# A nanobody at the POTRA domain of DivIB

## The starting design and how it sat

We began with a 121-residue nanobody whose three binding loops lay against the POTRA domain of the cell division protein DivIB, from Lactobacillus delbrueckii subsp. bulgaricus.

Target sequence: ADVSTVRVLGADDLDGKSMVEVAQIKASDKVVDALRGQKKISKKLAAKYPEVASVTLSVKGLNTLNMQVHER

Starting design: QVQLVESGGGMVQPGGSLRLSCAASGFKFETSTMSWVRRAPGKGPEWVSTITGTVGTTSYADSVKGRFTISRDNAKNTLYLQMNSLKPEDTALYYCARHSNVYGDSTFPHWGQGTQVTVSS

Backbone model:
Amino acid sequence: ADVSTVRVLGADDLDGKSMVEVAQIKASDKVVDALRGQKKISKKLAAKYPEVASVTLSVKGLNTLNMQVHER
Amino acid sequence: QVQLVESGGGMVQPGGSLRLSCAASGFKFETSTMSWVRRAPGKGPEWVSTITGTVGTTSYADSVKGRFTISRDNAKNTLYLQMNSLKPEDTALYYCARHSNVYGDSTFPHWGQGTQVTVSS
Repeated sequence: ADVSTVRVLGADDLDGKSMVEVAQIKASDKVVDALRGQKKISKKLAAKYPEVASVTLSVKGLNTLNMQVHER
Repeated sequence: QVQLVESGGGMVQPGGSLRLSCAASGFKFETSTMSWVRRAPGKGPEWVSTITGTVGTTSYADSVKGRFTISRDNAKNTLYLQMNSLKPEDTALYYCARHSNVYGDSTFPHWGQGTQVTVSS
């Protein structure tokens, strides 16, 4: 299923819209393809946001990704 | 504790220019996606322009493309809207708005009080 919603967990100050753009997750992407790219996405986010050590992706429902942020 | 304070509005003749400012506090401004929204007399809110957090990608309503420029100064926690070639139909109360942090959610949970722009002969 296509990605329609992305929620950021573990970091109240971070903006999911901005993080999706940094991670280069597109509305046309499939949820499973985003999961396959988790390591690359995590590296992009940790490089851009100093407070981010890593990010773990998981699926909720059909079209929702959860971005679990692990802070430094 | 989120605070958004707009300024820079005023009266101007058609064809004139104004620059609006929005002072932001109480949140991480540089990573937040921000918009300008306006409310004309007797009408509901109309989206004007958006600038994304971090990357800073801009977008505009068709009615203002080529005339308005959104920008931000992250060091000063300030959002700007440069308005050129102003028309009477641009007359409105202009609000600085912070987007929901959830991708896929189009709501604006935080707004300022607005600054009035009046374009009249």

Numbering is sequential along each chain and follows no antibody scheme. Every structure and binding effect here was computed, not measured.

The binder's CDR1 reached target Asp13, Asp15, Ser18, Tyr49 and Glu51. CDR2 leaned on the target helix bearing Ser18, Glu21 and Val22. CDR3 gathered around target Lys17 and met the strand containing Val6. Each trial altered the best design so far, which we will call the template.

## CDR1 and the target's strand

Trial 1 made the change Thr33Lys in the binder, and the predicted outcome was a decline in binding. Threonine had hydrogen-bonded to target Asp15 and Ser18. The variant could not be placed reliably, but lysine's length probably made it a poor substitute for a short hydroxyl-bearing side chain, even near an aspartate.

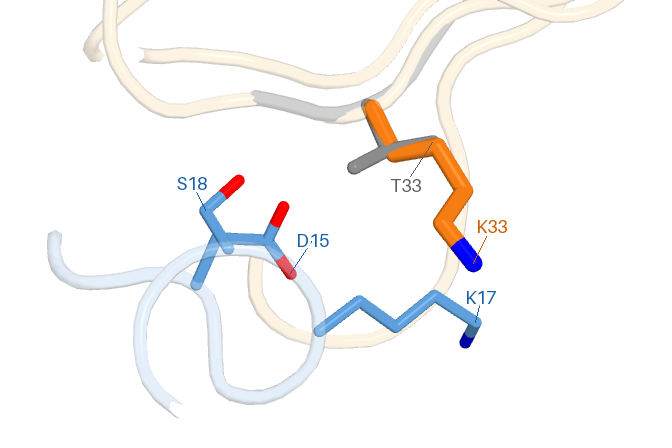
Thr33Lys is laid onto the template's pose, with the old side chain gray, the new one orange, and target Asp15, Lys17 and Ser18 blue. Each close-up shows one of several predicted models, with close polar atoms joined by dashes; the text goes by what most predictions agree on, which may be fewer bonds.

In trial 2, the binder carrying Tyr103Asp showed a loss of predicted affinity against the template. This CDR3 tyrosine had rested against target Ser4, Thr5, Val6, Lys17 and Val20, its backbone hydrogen-bonded to that of Val6. No dependable pose emerged, though a small, charged aspartate would hardly cover the same surface.

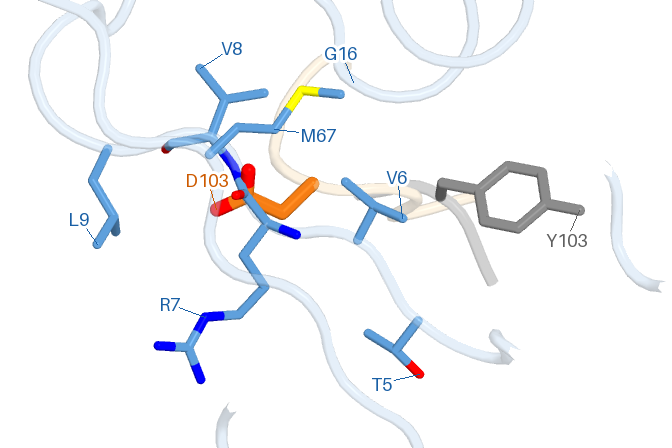
Tyr103Asp is overlaid on the template's pose near target Thr5, Val6 and Arg7.

With Ser32Phe present in trial 3, the binder's modelled hold tightened. Serine had only grazed target Asp15 and Ser18, whereas phenylalanine lay along Asp13, Leu14 and Asp15. Binder Thr31 and Asn101 gained hydrogen bonds to the backbones of target Asp13 and Leu14, respectively, although Asn101 stopped packing against Asp15. The ring seemed to fill spare room beside this loop, and Phe32 entered the template.

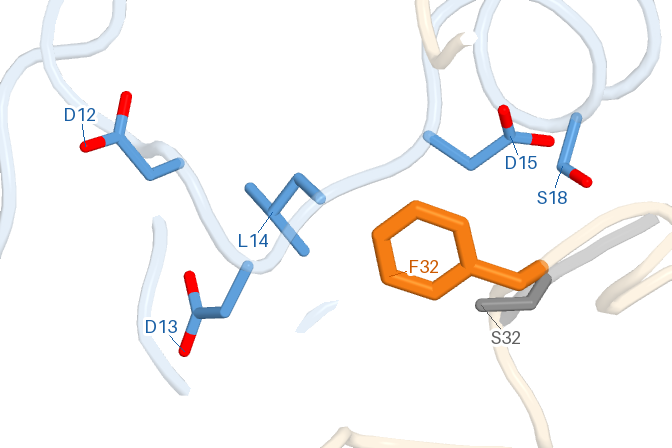
Ser32Phe appears beside target Asp13, Leu14, Asp15 and Ser18.

## CDR2 and CDR3 around the helix

In trial 4, the computed effect of Gly53Gln on binding was strongly negative. The backbone of this CDR2 glycine had hydrogen-bonded to target Ser18. The variant's placement was uncertain, but having no side chain may have been what let the loop approach the helix so closely.

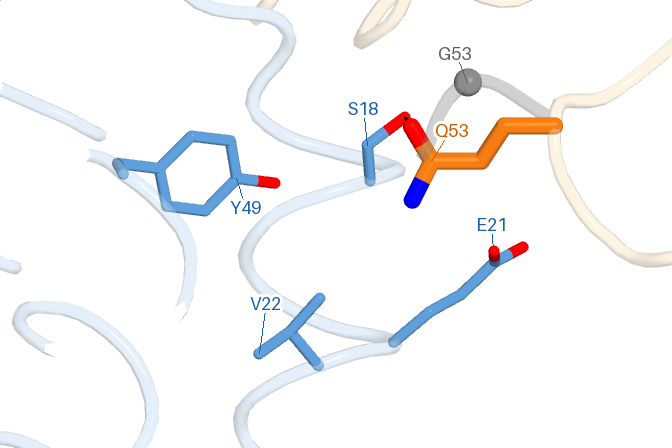
Gly53Gln is shown with target Ser18, Glu21, Val22 and Tyr49.

The Asn101Val variant of trial 5 was expected to bind far more weakly than the template. Asparagine had hydrogen-bonded to the backbone of target Leu14, while its own backbone paired with Gly16. There was no trustworthy pose to inspect. Valine has no side-chain amide, however, and its branching might also have distorted CDR3.

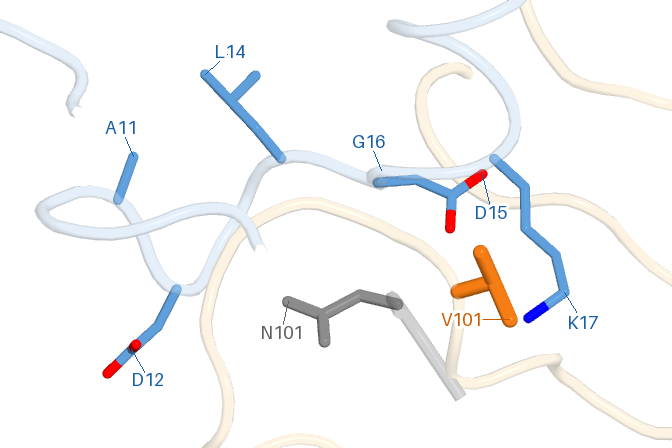
Asn101Val is laid onto the template's pose near target Leu14, Asp15, Gly16 and Lys17.

Trial 6 introduced Tyr103Asn, and the outcome was a steep decline in predicted binding. Tyrosine had spanned the target's strand and helix, while this variant found no well-defined position. Since neutral asparagine and charged aspartate both fared poorly, the missing ring was a likelier explanation than charge alone.

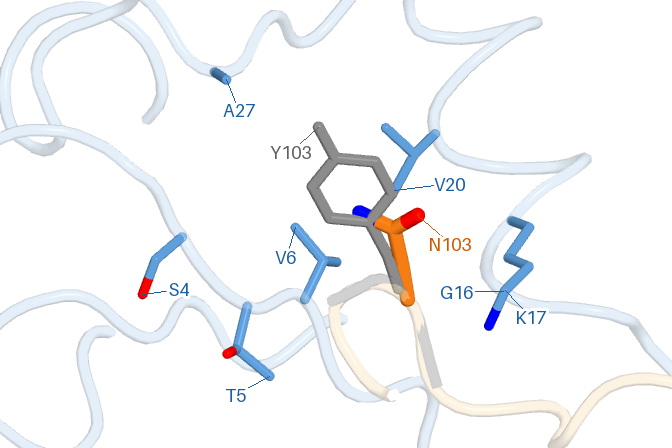
Tyr103Asn is shown among target Ser4, Thr5, Val6, Lys17 and Val20.

In trial 7, the binder carrying Val102Ser lost predicted affinity relative to the template. Valine's contact had been a hydrogen bond from its backbone to target Lys17, which serine could also make. With the variant's pose unresolved, the contacts did not explain the result.

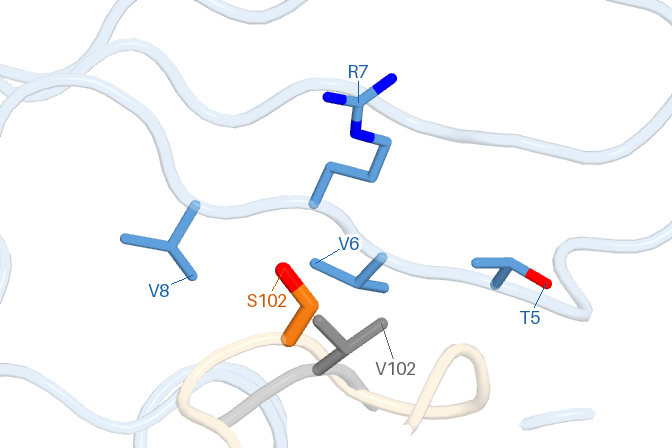
Val102Ser appears beside target Thr5, Val6, Arg7 and Val8.

## The Glu51 patch and the CDR3 loop

With Thr31Tyr present in trial 8, the modelled hold tightened greatly. This CDR1 threonine had touched target Tyr49 and hydrogen-bonded to the Asp13 backbone. Tyrosine gave up that bond but packed against Leu14, Tyr49 and Glu51, hydrogen-bonded to Glu51, and kept the backbone bond to Ser18. A long ring with a polar tip apparently suited this partly hydrophobic, partly acidic patch. Tyr31 joined Phe32 in the template.

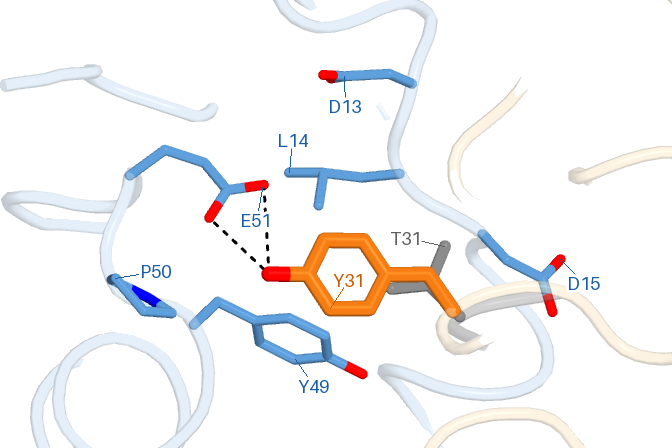
Thr31Tyr is shown with target Asp13, Leu14, Tyr49 and Glu51.

Trial 9 applied Val102Ser to this template, and the predicted effect was strongly negative. Here valine packed against target Arg7 as well as bonding through its backbone to Lys17. Serine merely brushed Val6, Arg7, Val8 and Lys17, suggesting that valine's nonpolar bulk helped seat CDR3 against the strand.

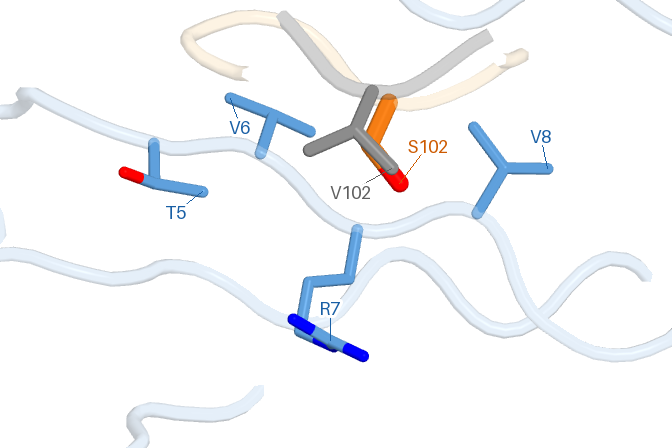
Val102Ser is drawn against the target segment from Thr5 to Val8.

The Lys28Arg variant of trial 10 was expected to bind about as tightly as the template. In this template, the CDR1 lysine scarcely reached target Asp13 and Glu51. Arginine packed against Asp13, bonded to it through its backbone, and formed a salt bridge with Glu51. The added contacts brought no clear benefit, so Lys28 stayed.

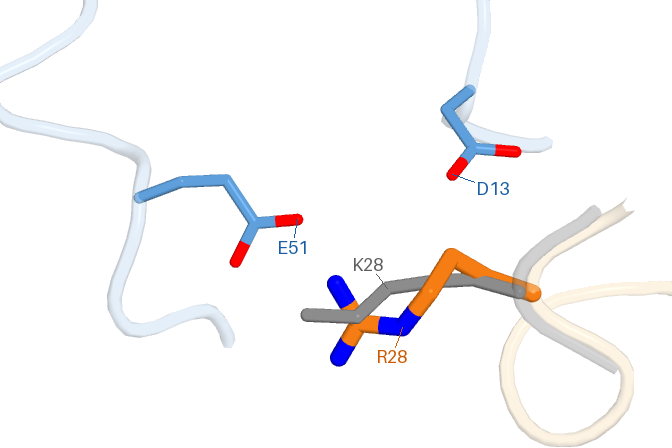
Lys28Arg appears with target Asp13 and Glu51.

Trial 11 made the change Tyr31Ser, and computed binding declined sharply. Serine kept only the backbone bond to target Ser18, losing the contacts with Leu14, Tyr49 and Glu51. Binder Phe32 also came away from Leu14, so the neighbouring rings may have supported each other.

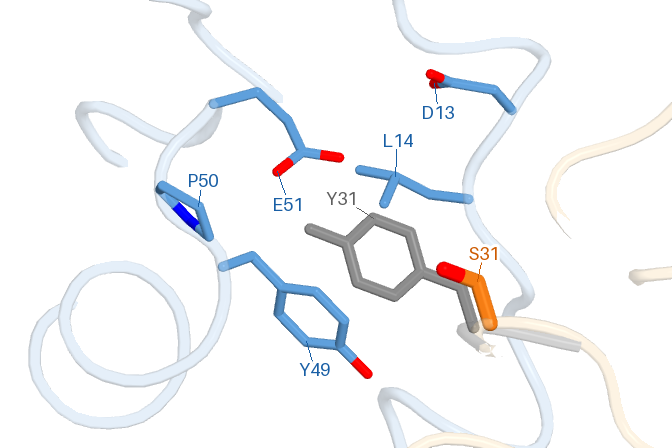
Tyr31Ser is shown near target Leu14, Tyr49 and Glu51.

In trial 12, the binder carrying Tyr31His showed lower predicted affinity than the template. Histidine preserved the packing against target Leu14 and Tyr49 and the backbone bond to Ser18, but no longer engaged Glu51. Its shorter ring seemed to do only part of tyrosine's job.

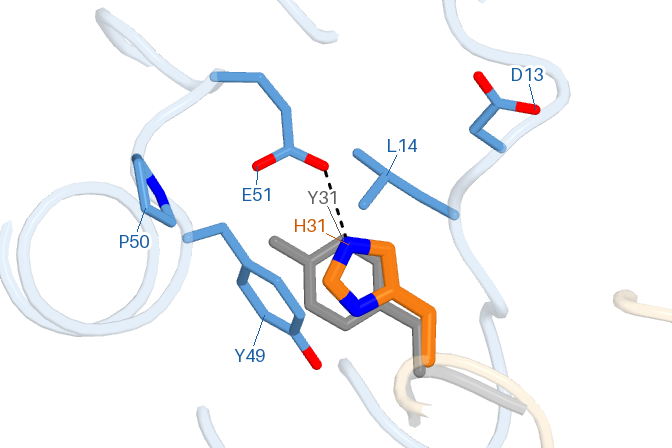
Tyr31His is drawn with target Leu14, Tyr49, Pro50 and Glu51.

With Pro109Ser present in trial 13, the modelled hold tightened. Neither residue at this CDR3 position made lasting contact with the target, so direct contacts offered no explanation. Removing proline's backbone constraint may have let the loop settle more comfortably. Ser109 was carried forward with Tyr31 and Phe32.

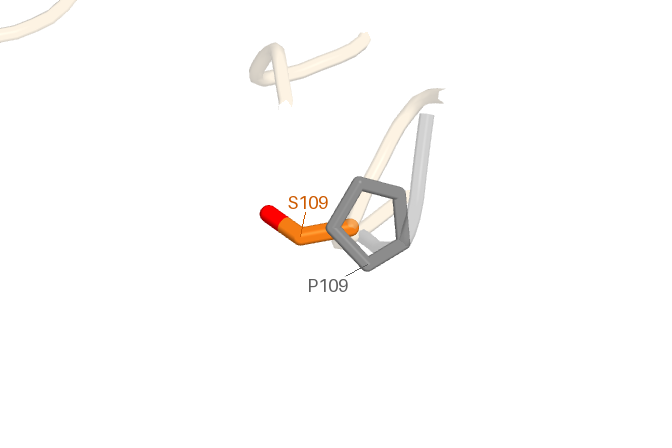
Pro109Ser is shown with no target residue close enough to draw.

## CDR1 and its acidic neighbours

In trial 14, the predicted effect of Thr33Tyr was strongly negative. Tyrosine retained packing against target Lys17 but lost threonine's hydrogen bonds to Asp15 and Ser18. Binder Thr52 also lost its contacts with target Glu21, and binder Lys28 its backbone bond to Asp13. Together with the lysine result, this suggested that position 33 had room only for something compact.

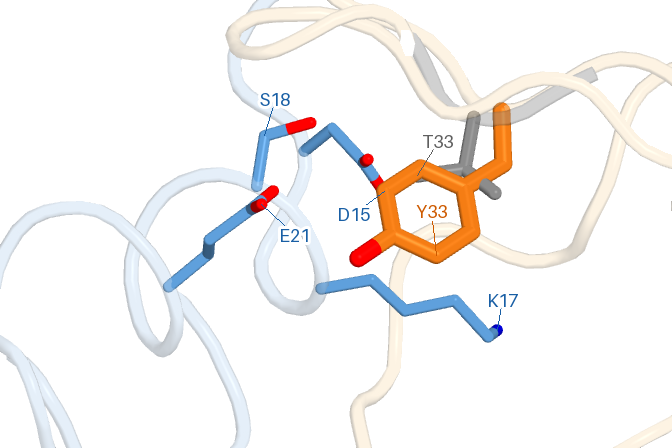
Thr33Tyr appears among target Asp15, Lys17, Ser18 and Glu21.

Trial 15 revisited Lys28Arg, and the variant was expected to bind about as tightly as the template. By now lysine packed against target Asp13, bonded to it through its backbone, and formed a salt bridge with Glu51. Arginine kept all but the backbone bond. Either positive side chain seemed to serve, and lysine remained.

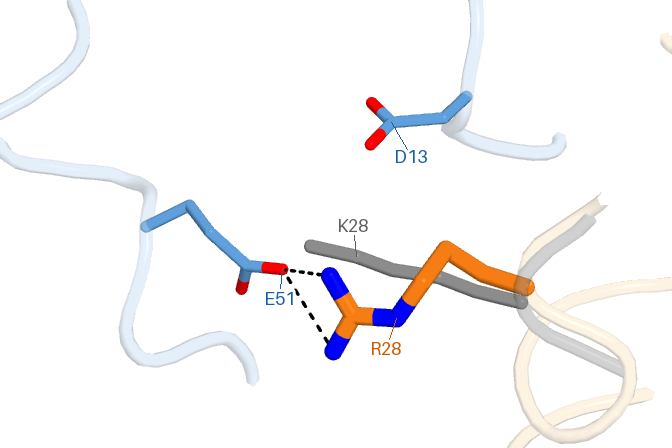
Lys28Arg is drawn beside target Asp13 and Glu51.

## Across the strand, loops and helix

Trial 16 put Tyr103Asn into the current template, and the outcome was a large decline in predicted binding. Asparagine made no persistent target contact: both the ring's packing and the backbone pairing with target Val6 disappeared. Binder Lys28 also lost its backbone bond to Asp13. We can infer that even a backbone hydrogen bond may need a side chain to hold it in place.

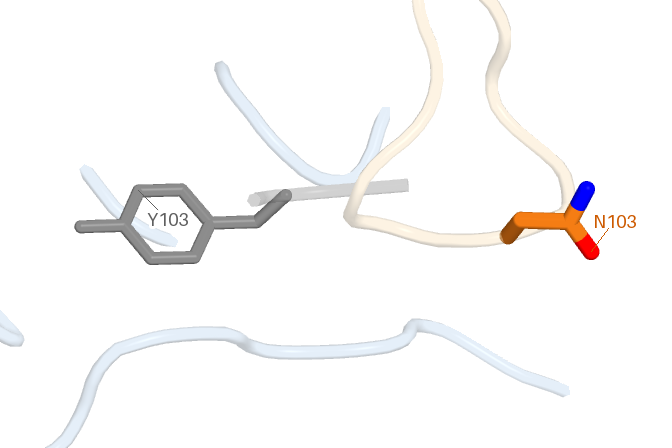
Tyr103Asn is shown with the old binder laid onto the new pose and no target residue near enough to draw.

In trial 17, the binder carrying Tyr31Leu lost computed affinity against the template. Leucine kept the packing against target Tyr49 and the backbone bond to Ser18, but missed Leu14 and Glu51. Meanwhile, binder Lys28 traded its backbone bond to Asp13 for a salt bridge with it. Hydrophobic bulk alone apparently could not replace tyrosine's reach and hydroxyl.

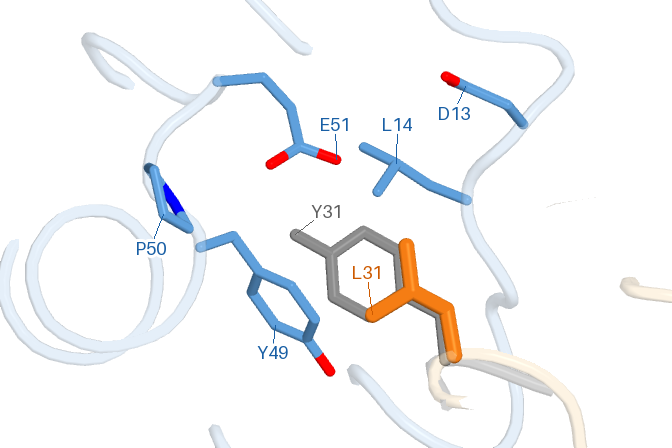
Tyr31Leu is shown with target Asp13, Leu14, Tyr49 and Glu51.

With Thr57Tyr present in trial 18, the modelled hold loosened greatly. This CDR2 threonine had hydrogen-bonded to target Glu21, which tyrosine only skimmed. Binder Phe32 also lost its packing against Leu14, and binder Thr33 its bonds to Asp15. The larger side chain probably misplaced its hydroxyl and shifted the binder's seating.

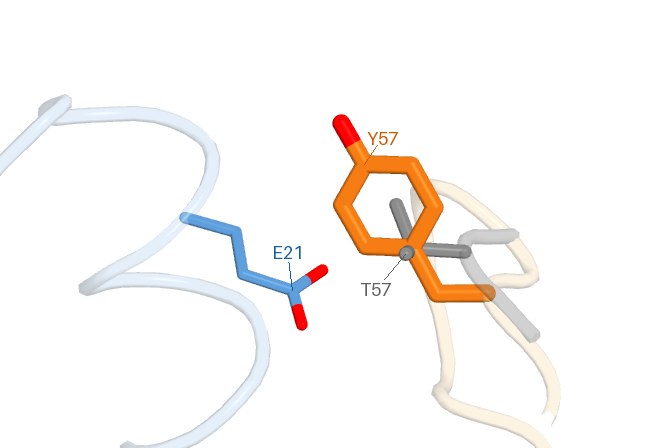
Thr57Tyr appears beside target Glu21.

## The interface as a whole

The best design overall was that of trial 13, combining Thr31Tyr, Ser32Phe and Pro109Ser. Its predicted binding was far better than the start's, and its interface was modelled with confidence.

Final design: QVQLVESGGGMVQPGGSLRLSCAASGFKFEYFTMSWVRRAPGKGPEWVSTITGTVGTTSYADSVKGRFTISRDNAKNTLYLQMNSLKPEDTALYYCARHSNVYGDSTFSHWGQGTQVTVSS

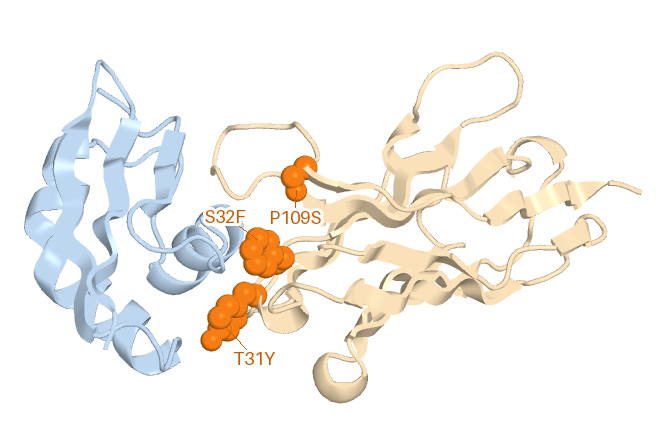
The whole final complex shows the target in pale blue and the binder in pale orange, with the side chains changed by Thr31Tyr, Ser32Phe and Pro109Ser as orange spheres.

So what did this target want from a binder? In CDR1, the predictions favored tyrosine at 31, spanning target Leu14, Tyr49 and Glu51, over threonine, serine, histidine or leucine. They favored phenylalanine at 32 against the Asp13 to Asp15 loop, and compact threonine at 33 for hydrogen bonds to Asp15 and Ser18. At 28, lysine and arginine served about equally.

In CDR2, they favored keeping glycine at 53, close to the helix, and threonine at 57, bonded to target Glu21. In CDR3, they favored asparagine's amide at 101 for the target backbone, nonpolar valine at 102 against Arg7, and tyrosine's ring at 103 across strand and helix. Serine was preferred to proline at 109, for reasons the contacts left open.

The predictions argued against long or bulky side chains at 33, 53 and 57, against trading the amide at 101 for a nonpolar group, and against small polar replacements for the packing residues at 31, 102 and 103.